# An antibody Fv against Activator of Hsp90 ATPase homolog 1-like protein

The target is the bacterial Activator of Hsp90 ATPase homolog 1-like protein.

Target sequence: MNQQNYHCSIAADVTPHEAFEAVNHVNEWWAKKIEGSAEKLNDVFTVRFGDTWVAFKIAEFIPDKKVVWQVTDCYLPWLNDKTEWNGTSVAFEISALGDETQVTLTHIGLVPGVECYGMCEAGWNHHFRESFFKLLTEHVGAPE

Starting heavy chain (HC) and light chain (LC), each numbered sequentially: VH: QVQLQQSGPELVRPGASVKMSCKASGYSSTILEMHWVKQRPGQALEWIGMINGFQDYTTLNQKFRGKATLNVDKSSNTAYMQLSSLTSEDSAVYYCARKRRKKFYWGQGTTLTVSS VL: DIQMTQSPASLSASVGETVTITCRASENINKYLTWYQQKQGKSPQLLVYNANNLAEGVPSRFSGSGSGTQFSLKINSLQPEDFGGYFCQHYFRFPLTFGGGTKLEVK

The predicted pose of the binder on its target:
């Protein structure tokens, strides 16, 4: 079955730079427990939620335009395939929408046919569509 | 140069509902973030809520939950606010205000009079 | 909710004088503060955004200053058209809130 990667777009009255900086402050919108650094190309960092963790390498880092996180390893204990995210990538693309800024998250490899899709879609909708949006518009996100 | 044109004055009876509109036009008129504000004579302005038309996100001041409903029609570039269960306390001028480049652009206001 | 305390509520002054209106926020709002002029029966008119940026077309005799919790609007050398209402508004987070207003009247 040929299926589209998960993606979600938000838009806010912020500059591209403000949006870019917010993406990289992962502990302010996604996960309170971050190990490592998410500040430049080739940085590695790990997000943690109880027994769940995901390790990333920043594979693309274009200031004010794009950040790509490559999943290098993970442990997803609620899945039968506990490493299902390995080799997938999370891309953030920042673009103009008139005088405002659009940010699009694409999870390359997260398609409807994989085990976690429903749960992971709900997770991104909460963490990106809601929490990241709150960080941009109210200066305080809701990381977990 | 953003221009916001609000619907005309309304005279309604207590218990009714009213729907007022705010049409955005001019340079960069696409509605992303539209705010609604209430002003009674001699009172500070009160923020009613905001709607983001891009992702259909709405947030209301708790004081107006159950009173106000916000909507956007992207095809006509028009924001709407419905007020329900009207009382004399709802008599006010209502403004829409668009936030853009961190500046607020205001409509001319819609006067609502709730009278028996 | 963030409360905006504006003072004075009423101010009398003569043409040519300099006046200052203040707003205090109950929490740090950085520079996310806007000043408006409002003539009776009219919609608010933007004067200053982001605490100290003058809006296009606003005379240079107006200036905004402050950050954090303390903010001021200064009007140098008052002109006849400057008499009317003034208020502040923060846009740091929701709900947005407004100062109680200042009525600037000719003495």
């Amino acid at each position: 079955m040929n299926q589209q990667n998960y993606h979600c777009s938000i838009a806010a009255d912020v500059t591209p730079h403000e949006a870019f900086e917010a993406v990289n402050h992962v502990n302010e919108w996604w996960a309170k427990k971050i190990e490592g650094s998410a500040e430049k190309l080739n940085d590695v960092f790990t997000v943690r939620f109880g027994d769940t963790w995901v390790a990333f390498k920043i594979a693309e880092f274009i200031p004010d335009k794009k950040v790509v996180w490559q999943v290098t390893d993970c442990y997803l204990p609620w899945l039968n395939d506990k490493t299902e995210w390995n080799g997938t990538s999370v891309a953030f693309e920042i673009s103009a929408l008139g005088d405002e800024t659009q940010v699009t998250l694409t999870h390359i490899g997260l398609v409807p046919g994989v085990e976690c899709y429903g749960m992971c879609e709900a997770g991104w909708n909460h963490h990106f569509r809601e929490s990241f949006f709150k960080l941009l518009t109210e200066h305080v996100g809701a990381p977990e | 140069q953003v221009q916001l044109q609000q619907s005309g004055p309304e005279l309604v009876r207590p218990g009714a509902s009213v729907k007022m509109s705010c049409k955005a036009s001019g340079y960069s008129s696409t509605i992303l973030e539209m705010h609604w504000v209430k002003q009674r004579p001699g009172q500070a302005l009160e923020w009613i809520g905001m709607i983001n038309g891009f992702q259909d996100y709405t947030t209301l001041n708790q004081k107006f939950r159950g009173k106000a409903t916000l909507n956007v029609d992207k095809s006509s570039n028009t924001a709407y606010m419905q007020l329900s269960s009207l009382t004399s306390e709802d008599s006010a001028v209502y403004y829409c205000a668009r936030k853009r480049r961190k500046k607020f652009y205001w409509g001319q206001g819609t006067t609502l009079t709730v009278s028996s | 909710d963030i409360q905006m305390t504006q003072s004075p509520a009423s101010l009398s002054a003569s043409v040519g004088e300099t006046v200052t209106i203040t707003c205090r926020a109950s929490e740090n709002i950085n520079k996310y503060l806007t000043w408006y002029q409002q003539k009776q029966g009219k919609s608010p008119q933007l004067l200053v955004y982001n605490a100290n940026n003058l809006a296009e077309g606003v005379p240079s005799r107006f200036s905004g200053s402050g950050s954090g919790t303390q903010f001021s609007l200064k009007i140098n050398s008052l002109q006849p058209e400057d008499f009317g209402g003034y208020f502040c508004q923060h846009y740091f987070r929701f709900p947005l809130t407004f100062g109680g207003g200042t009525k600037l009247e000719v003495k």

All structures and outcomes here were computed, and none was measured by experiment.

## The heavy-chain loops

The first design was HC L32H/K102L. HC L32, in CDR-H1, had packed against target A11, A12 and E100, while HC K102, in CDR-H3, had hydrogen-bonded to target D13 through its backbone and formed a salt bridge with E18. This variant was predicted to bind far worse, and the start remained the running best. No reliable pose emerged. Putting a polar ring in a packing site and removing a charge pair could each have contributed.

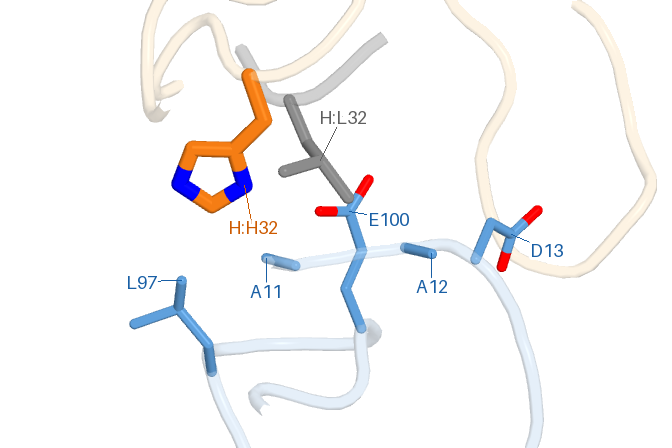
HC L32H near target A11, A12 and E100, with the old side chain gray, the new one orange and target residues blue. Dashes in these pictures mark polar contacts in a single prediction; some don't hold up in repeat predictions, and the text doesn't count them.

Next came HC F54L/Y57D, in CDR-H2. HC F54 had covered the target's strand residues S9, I10, A11, L97 and Q102, and HC Y57 had rested on helix residue F133. In the model, these changes seemed to hurt, and they were dropped. The leucine no longer reached S9 or Q102, and the aspartate traded F133 for a salt bridge with target R129. That bridge probably could not repay the lost aromatic packing.

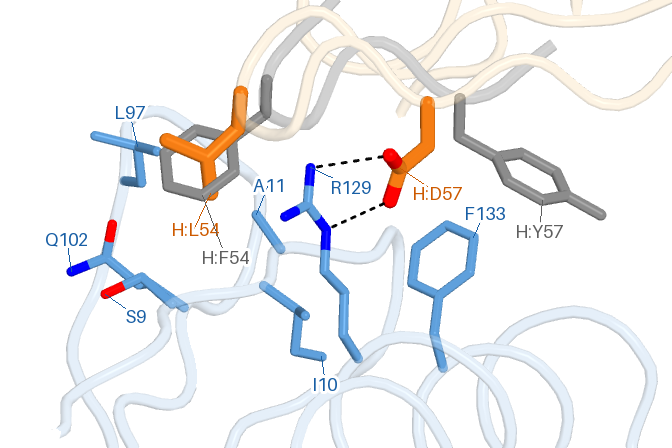
HC F54L/Y57D with target S9, I10, A11, L97, Q102, R129 and F133.

HC R100L was then paired with LC F92S. The arginine had packed and formed a salt bridge with target D99; the phenylalanine, in CDR-L3, had packed on target H139 and made a backbone hydrogen bond to it. Together the changes strengthened predicted binding, and this design became the running best. HC L100 lay against target E100, while LC S92 kept only the backbone bond. The contacts do not readily explain the gain, though HC R101 already supplied a charge partner for D99.

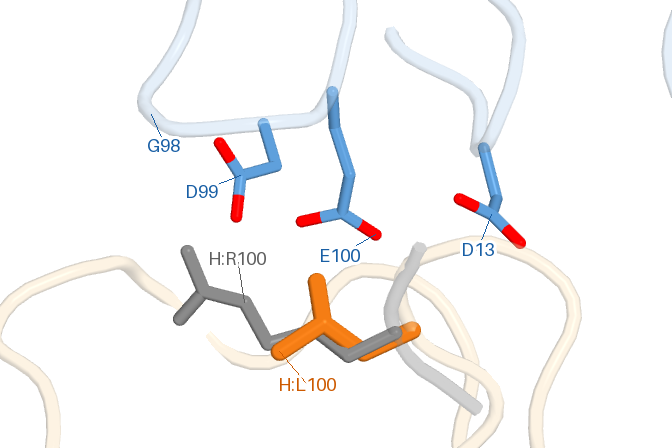
HC R100L beside target D13, D99 and E100.

HC Q55L/L100R altered CDR-H2 and restored the arginine. HC Q55 had packed on target I10 and F133, with hydrogen bonds to the A11 backbone and, through its own backbone, to R129. HC L100 had touched target E100. The variant showed much poorer predicted binding and was discarded. HC L55 lost the A11 bond but kept the other contacts, and HC R100 regained its D99 bridge. That bridge was apparently not enough, but the cost could not be assigned to either change.

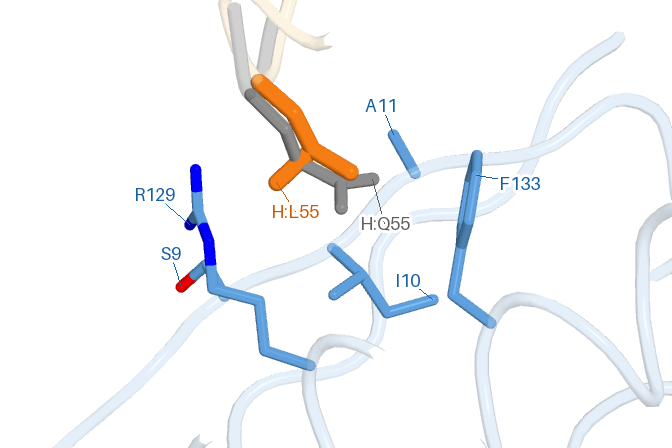
HC Q55L among target I10, A11, R129 and F133.

The following design combined HC R101Y with LC Y32I. HC R101 had held the target's acidic loops through a backbone hydrogen bond to D13, plus packing and a salt bridge with D99. LC Y32, in CDR-L1, had packed on target H139. The prediction was for far worse binding, so the running best stood. The model found no dependable pose. Tyrosine cannot replace arginine's charge, and isoleucine offers histidine no flat ring, so either loss may have mattered.

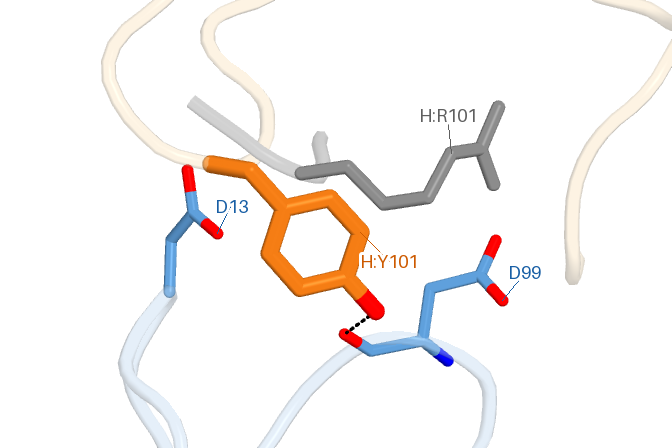
HC R101Y near target D13 and D99.

## CDR-H2 and the target's strands

HC F54S/Q55D replaced two neighbors: the ring spanning target S9, I10, A11, L97 and Q102, and the glutamine touching I10, A11, R129 and F133. These changes seemed to hurt predicted binding badly and were not kept. The complex had no trustworthy pose. Small polar side chains would probably leave this largely hydrophobic patch uncovered, and an aspartate is costly to bury.

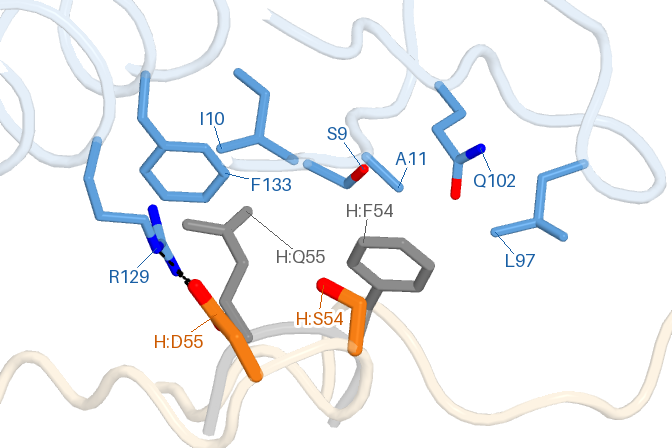
HC F54S/Q55D with target I10, A11, L97, R129 and F133.

HC F54Y/K99N added a hydroxyl to that same ring over target I10, A11 and L97, and replaced the CDR-H3 lysine that had formed a salt bridge with target D13. The pair greatly weakened modelled binding and was set aside. Again the pose was uncertain. The hydroxyl may not have fitted, or losing the positive charge may have sufficed alone.

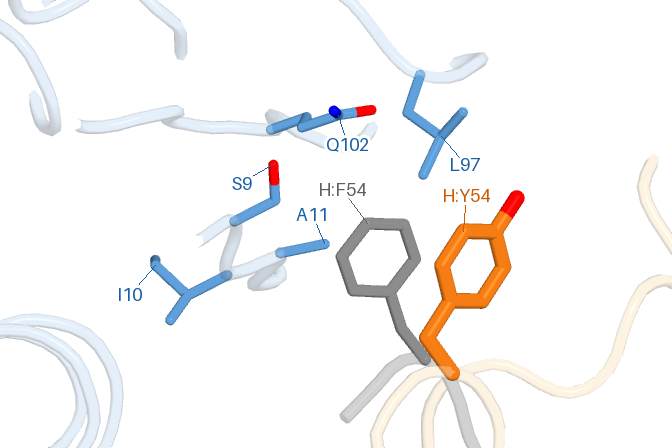
HC F54Y, laid onto the earlier design's pose, with target S9, I10, A11, L97 and Q102.

## CDR-L3 and the end of the target's helix

LC Y91L/F94L exchanged two rings for leucines. LC Y91 had only grazed target H139, whereas LC F94 had packed on target E138 and made a backbone hydrogen bond to it. The variant showed poorer predicted binding, leaving the running best unchanged. Both leucines kept those contacts, but LC S92 lost its backbone bond to H139. The rings may have helped hold the loop in shape.

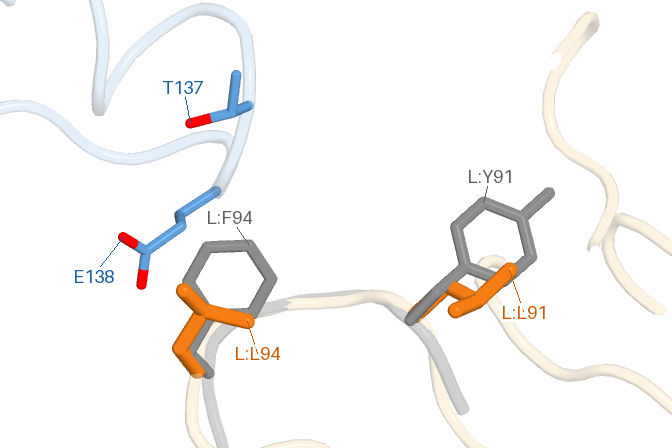
LC Y91L/F94L near target T137 and E138.

LC S92Y/R93Y changed the two residues between them. The serine had offered only its backbone bond to target H139, and the arginine had packed on target E138 without a salt bridge. This design was predicted to bind better and became the running best. LC Y92 kept the bond and packed on target H139 and V140, while LC Y93 still lay against E138. Wider aromatic coverage is a plausible reason, though neither tyrosine was tested alone.

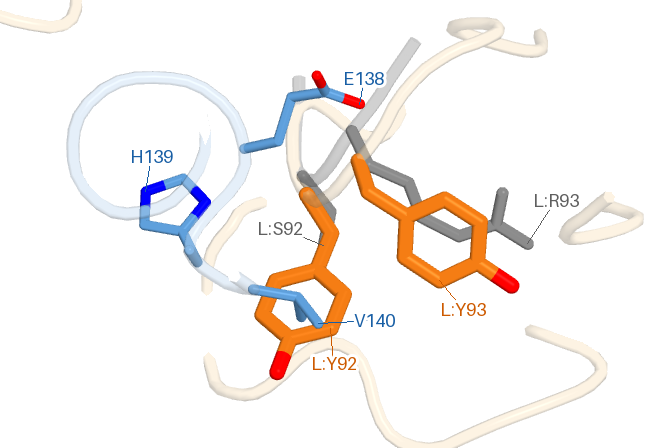
LC S92Y/R93Y against target E138, H139 and V140.

## Around the strands, acidic loops and helix

In HC L32I/Q55F, the outgoing leucine had touched target A11, A12, L97 and E100. The glutamine had packed on target I10 and F133 and hydrogen-bonded to the backbones of A11 and R129. The changes seemed to help predicted binding and were carried forward in a new running best. HC I32 kept all but A12. HC F55 gave up the A11 bond but added packing on R129. Elsewhere, HC S28 gained a hydrogen bond to target D99, and HC Y57 reached target E130.

The A11 bond was thus dispensable here, so its loss alone is a weak explanation for the earlier HC Q55L design. A ring may fill the space between strand and helix better than leucine does.

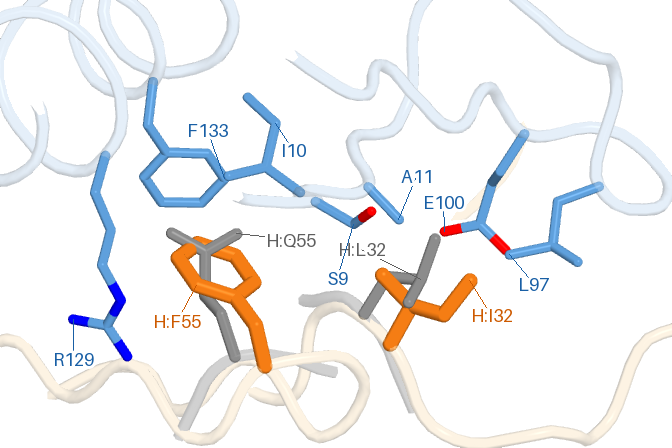
HC L32I/Q55F with target I10, A11, L97, E100, R129 and F133.

HC L100M came with LC Y32F. The leucine had packed on target E100, and the tyrosine on target H139. The pair left predicted binding about as it was and was not adopted. HC M100 only brushed target D13, D99 and E100, HC S28 lost its bond to D99, and LC F32 still packed on H139. The tyrosine hydroxyl therefore looked unnecessary, unless opposing effects cancelled.

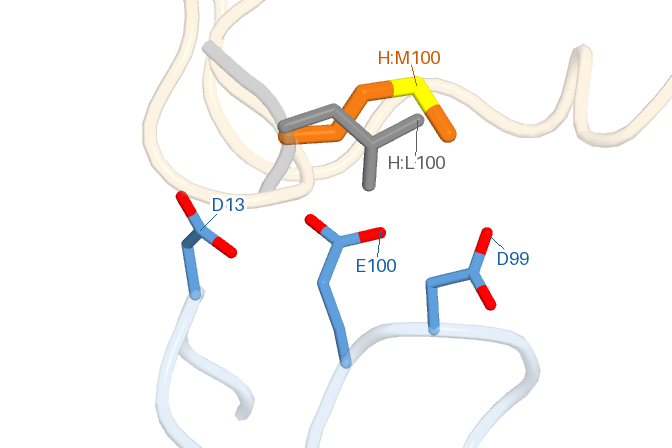
HC L100M near target D13, D99 and E100.

Next was HC N52S with LC F94Y. The CDR-H2 asparagine had hydrogen-bonded to the target's A11 backbone and packed on F133; the phenylalanine had packed and made a backbone bond at target E138. The variant showed far poorer predicted binding and was dropped. The pose shifted, HC S52 made no lasting contact, and LC Y94 kept only its packing. The HC S28 bond to D99 and LC Y92 packing on V140 also disappeared. Serine may have been too short, or the added hydroxyl may have displaced CDR-L3.

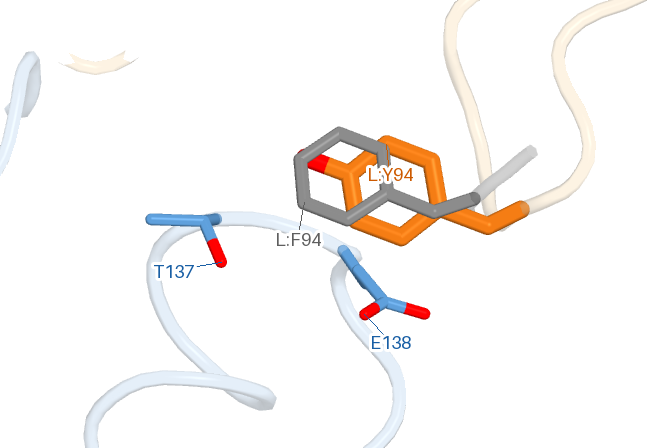
LC F94Y beside target T137 and E138.

HC N52D/K99Y replaced that asparagine, at target A11 and F133, along with the lysine paired with target D13. Binding was predicted to be far worse, and the running best stayed. No convincing pose formed. Aspartate matches asparagine in size but lacks its hydrogen-bond donor, and tyrosine cannot form the salt bridge, so both were plausible culprits.

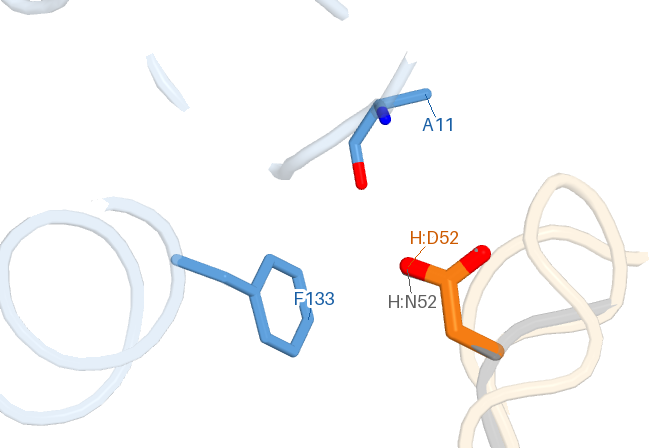
HC N52D, laid onto the earlier design's pose, with target A11 and F133.

HC S28T was combined with LC F94I. The CDR-H1 serine had hydrogen-bonded to target D99, and the phenylalanine had supplied packing and a backbone bond at target E138. In the model, the changes seemed to hurt, and they were not retained. HC T28 had no stable contact. LC I94 kept both E138 contacts, but HC N52 lost its packing on F133 and LC Y92 lost V140. The branched side chains may have nudged their loops out of place.

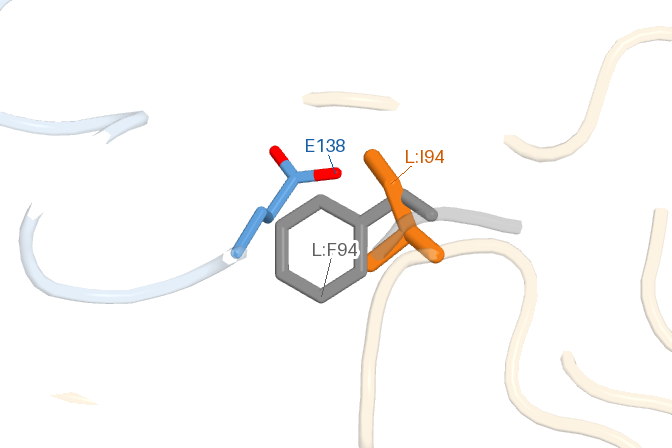
LC F94I next to target E138.

## What the target wants from a binder

The overall best design came from the HC L32I/Q55F step. It carried HC L32I/Q55F/R100L and LC F92Y/R93Y relative to the start, and was predicted to bind far better, with a confidently modelled interface.

Final sequences: VH: QVQLQQSGPELVRPGASVKMSCKASGYSSTIIEMHWVKQRPGQALEWIGMINGFFDYTTLNQKFRGKATLNVDKSSNTAYMQLSSLTSEDSAVYYCARKLRKKFYWGQGTTLTVSS VL: DIQMTQSPASLSASVGETVTITCRASENINKYLTWYQQKQGKSPQLLVYNANNLAEGVPSRFSGSGSGTQFSLKINSLQPEDFGGYFCQHYYYFPLTFGGGTKLEVK

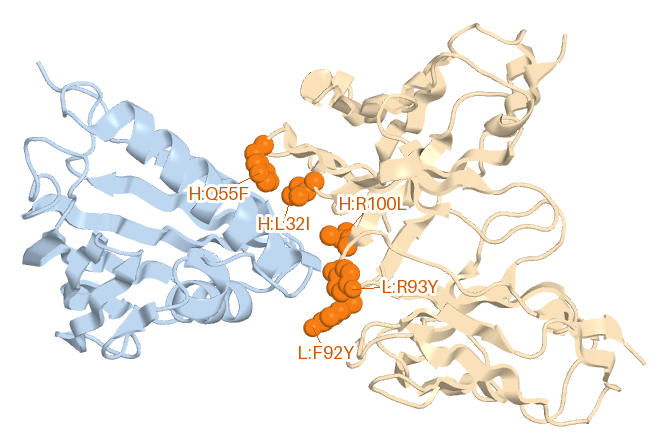
The whole final complex, with the target pale blue, the binder pale orange and side chains that differ from the start as orange spheres.

The predictions favor hydrophobic cover over target I10, A11, L97 and F133: isoleucine at HC 32 and aromatic rings at HC 54, 55 and 57, with HC N52 bonding to the A11 backbone. They favor positive charges facing the acidic residues, with HC R98 at target E100, HC K99 at D13, HC R101 at D99 and HC K102 at E18. HC 100 did well without a charge, as leucine or methionine. Around target E138, H139 and V140, they favor rings at LC 32, 92, 93 and 94, with backbone hydrogen bonds from LC 92 and 94.

The predictions argue against small or acidic replacements in CDR-H2, neutralizing HC K99, R101 or K102, and exchanging HC F54 or LC F94, even for tyrosine. Because every design changed two residues, these preferences are inferences from pairs.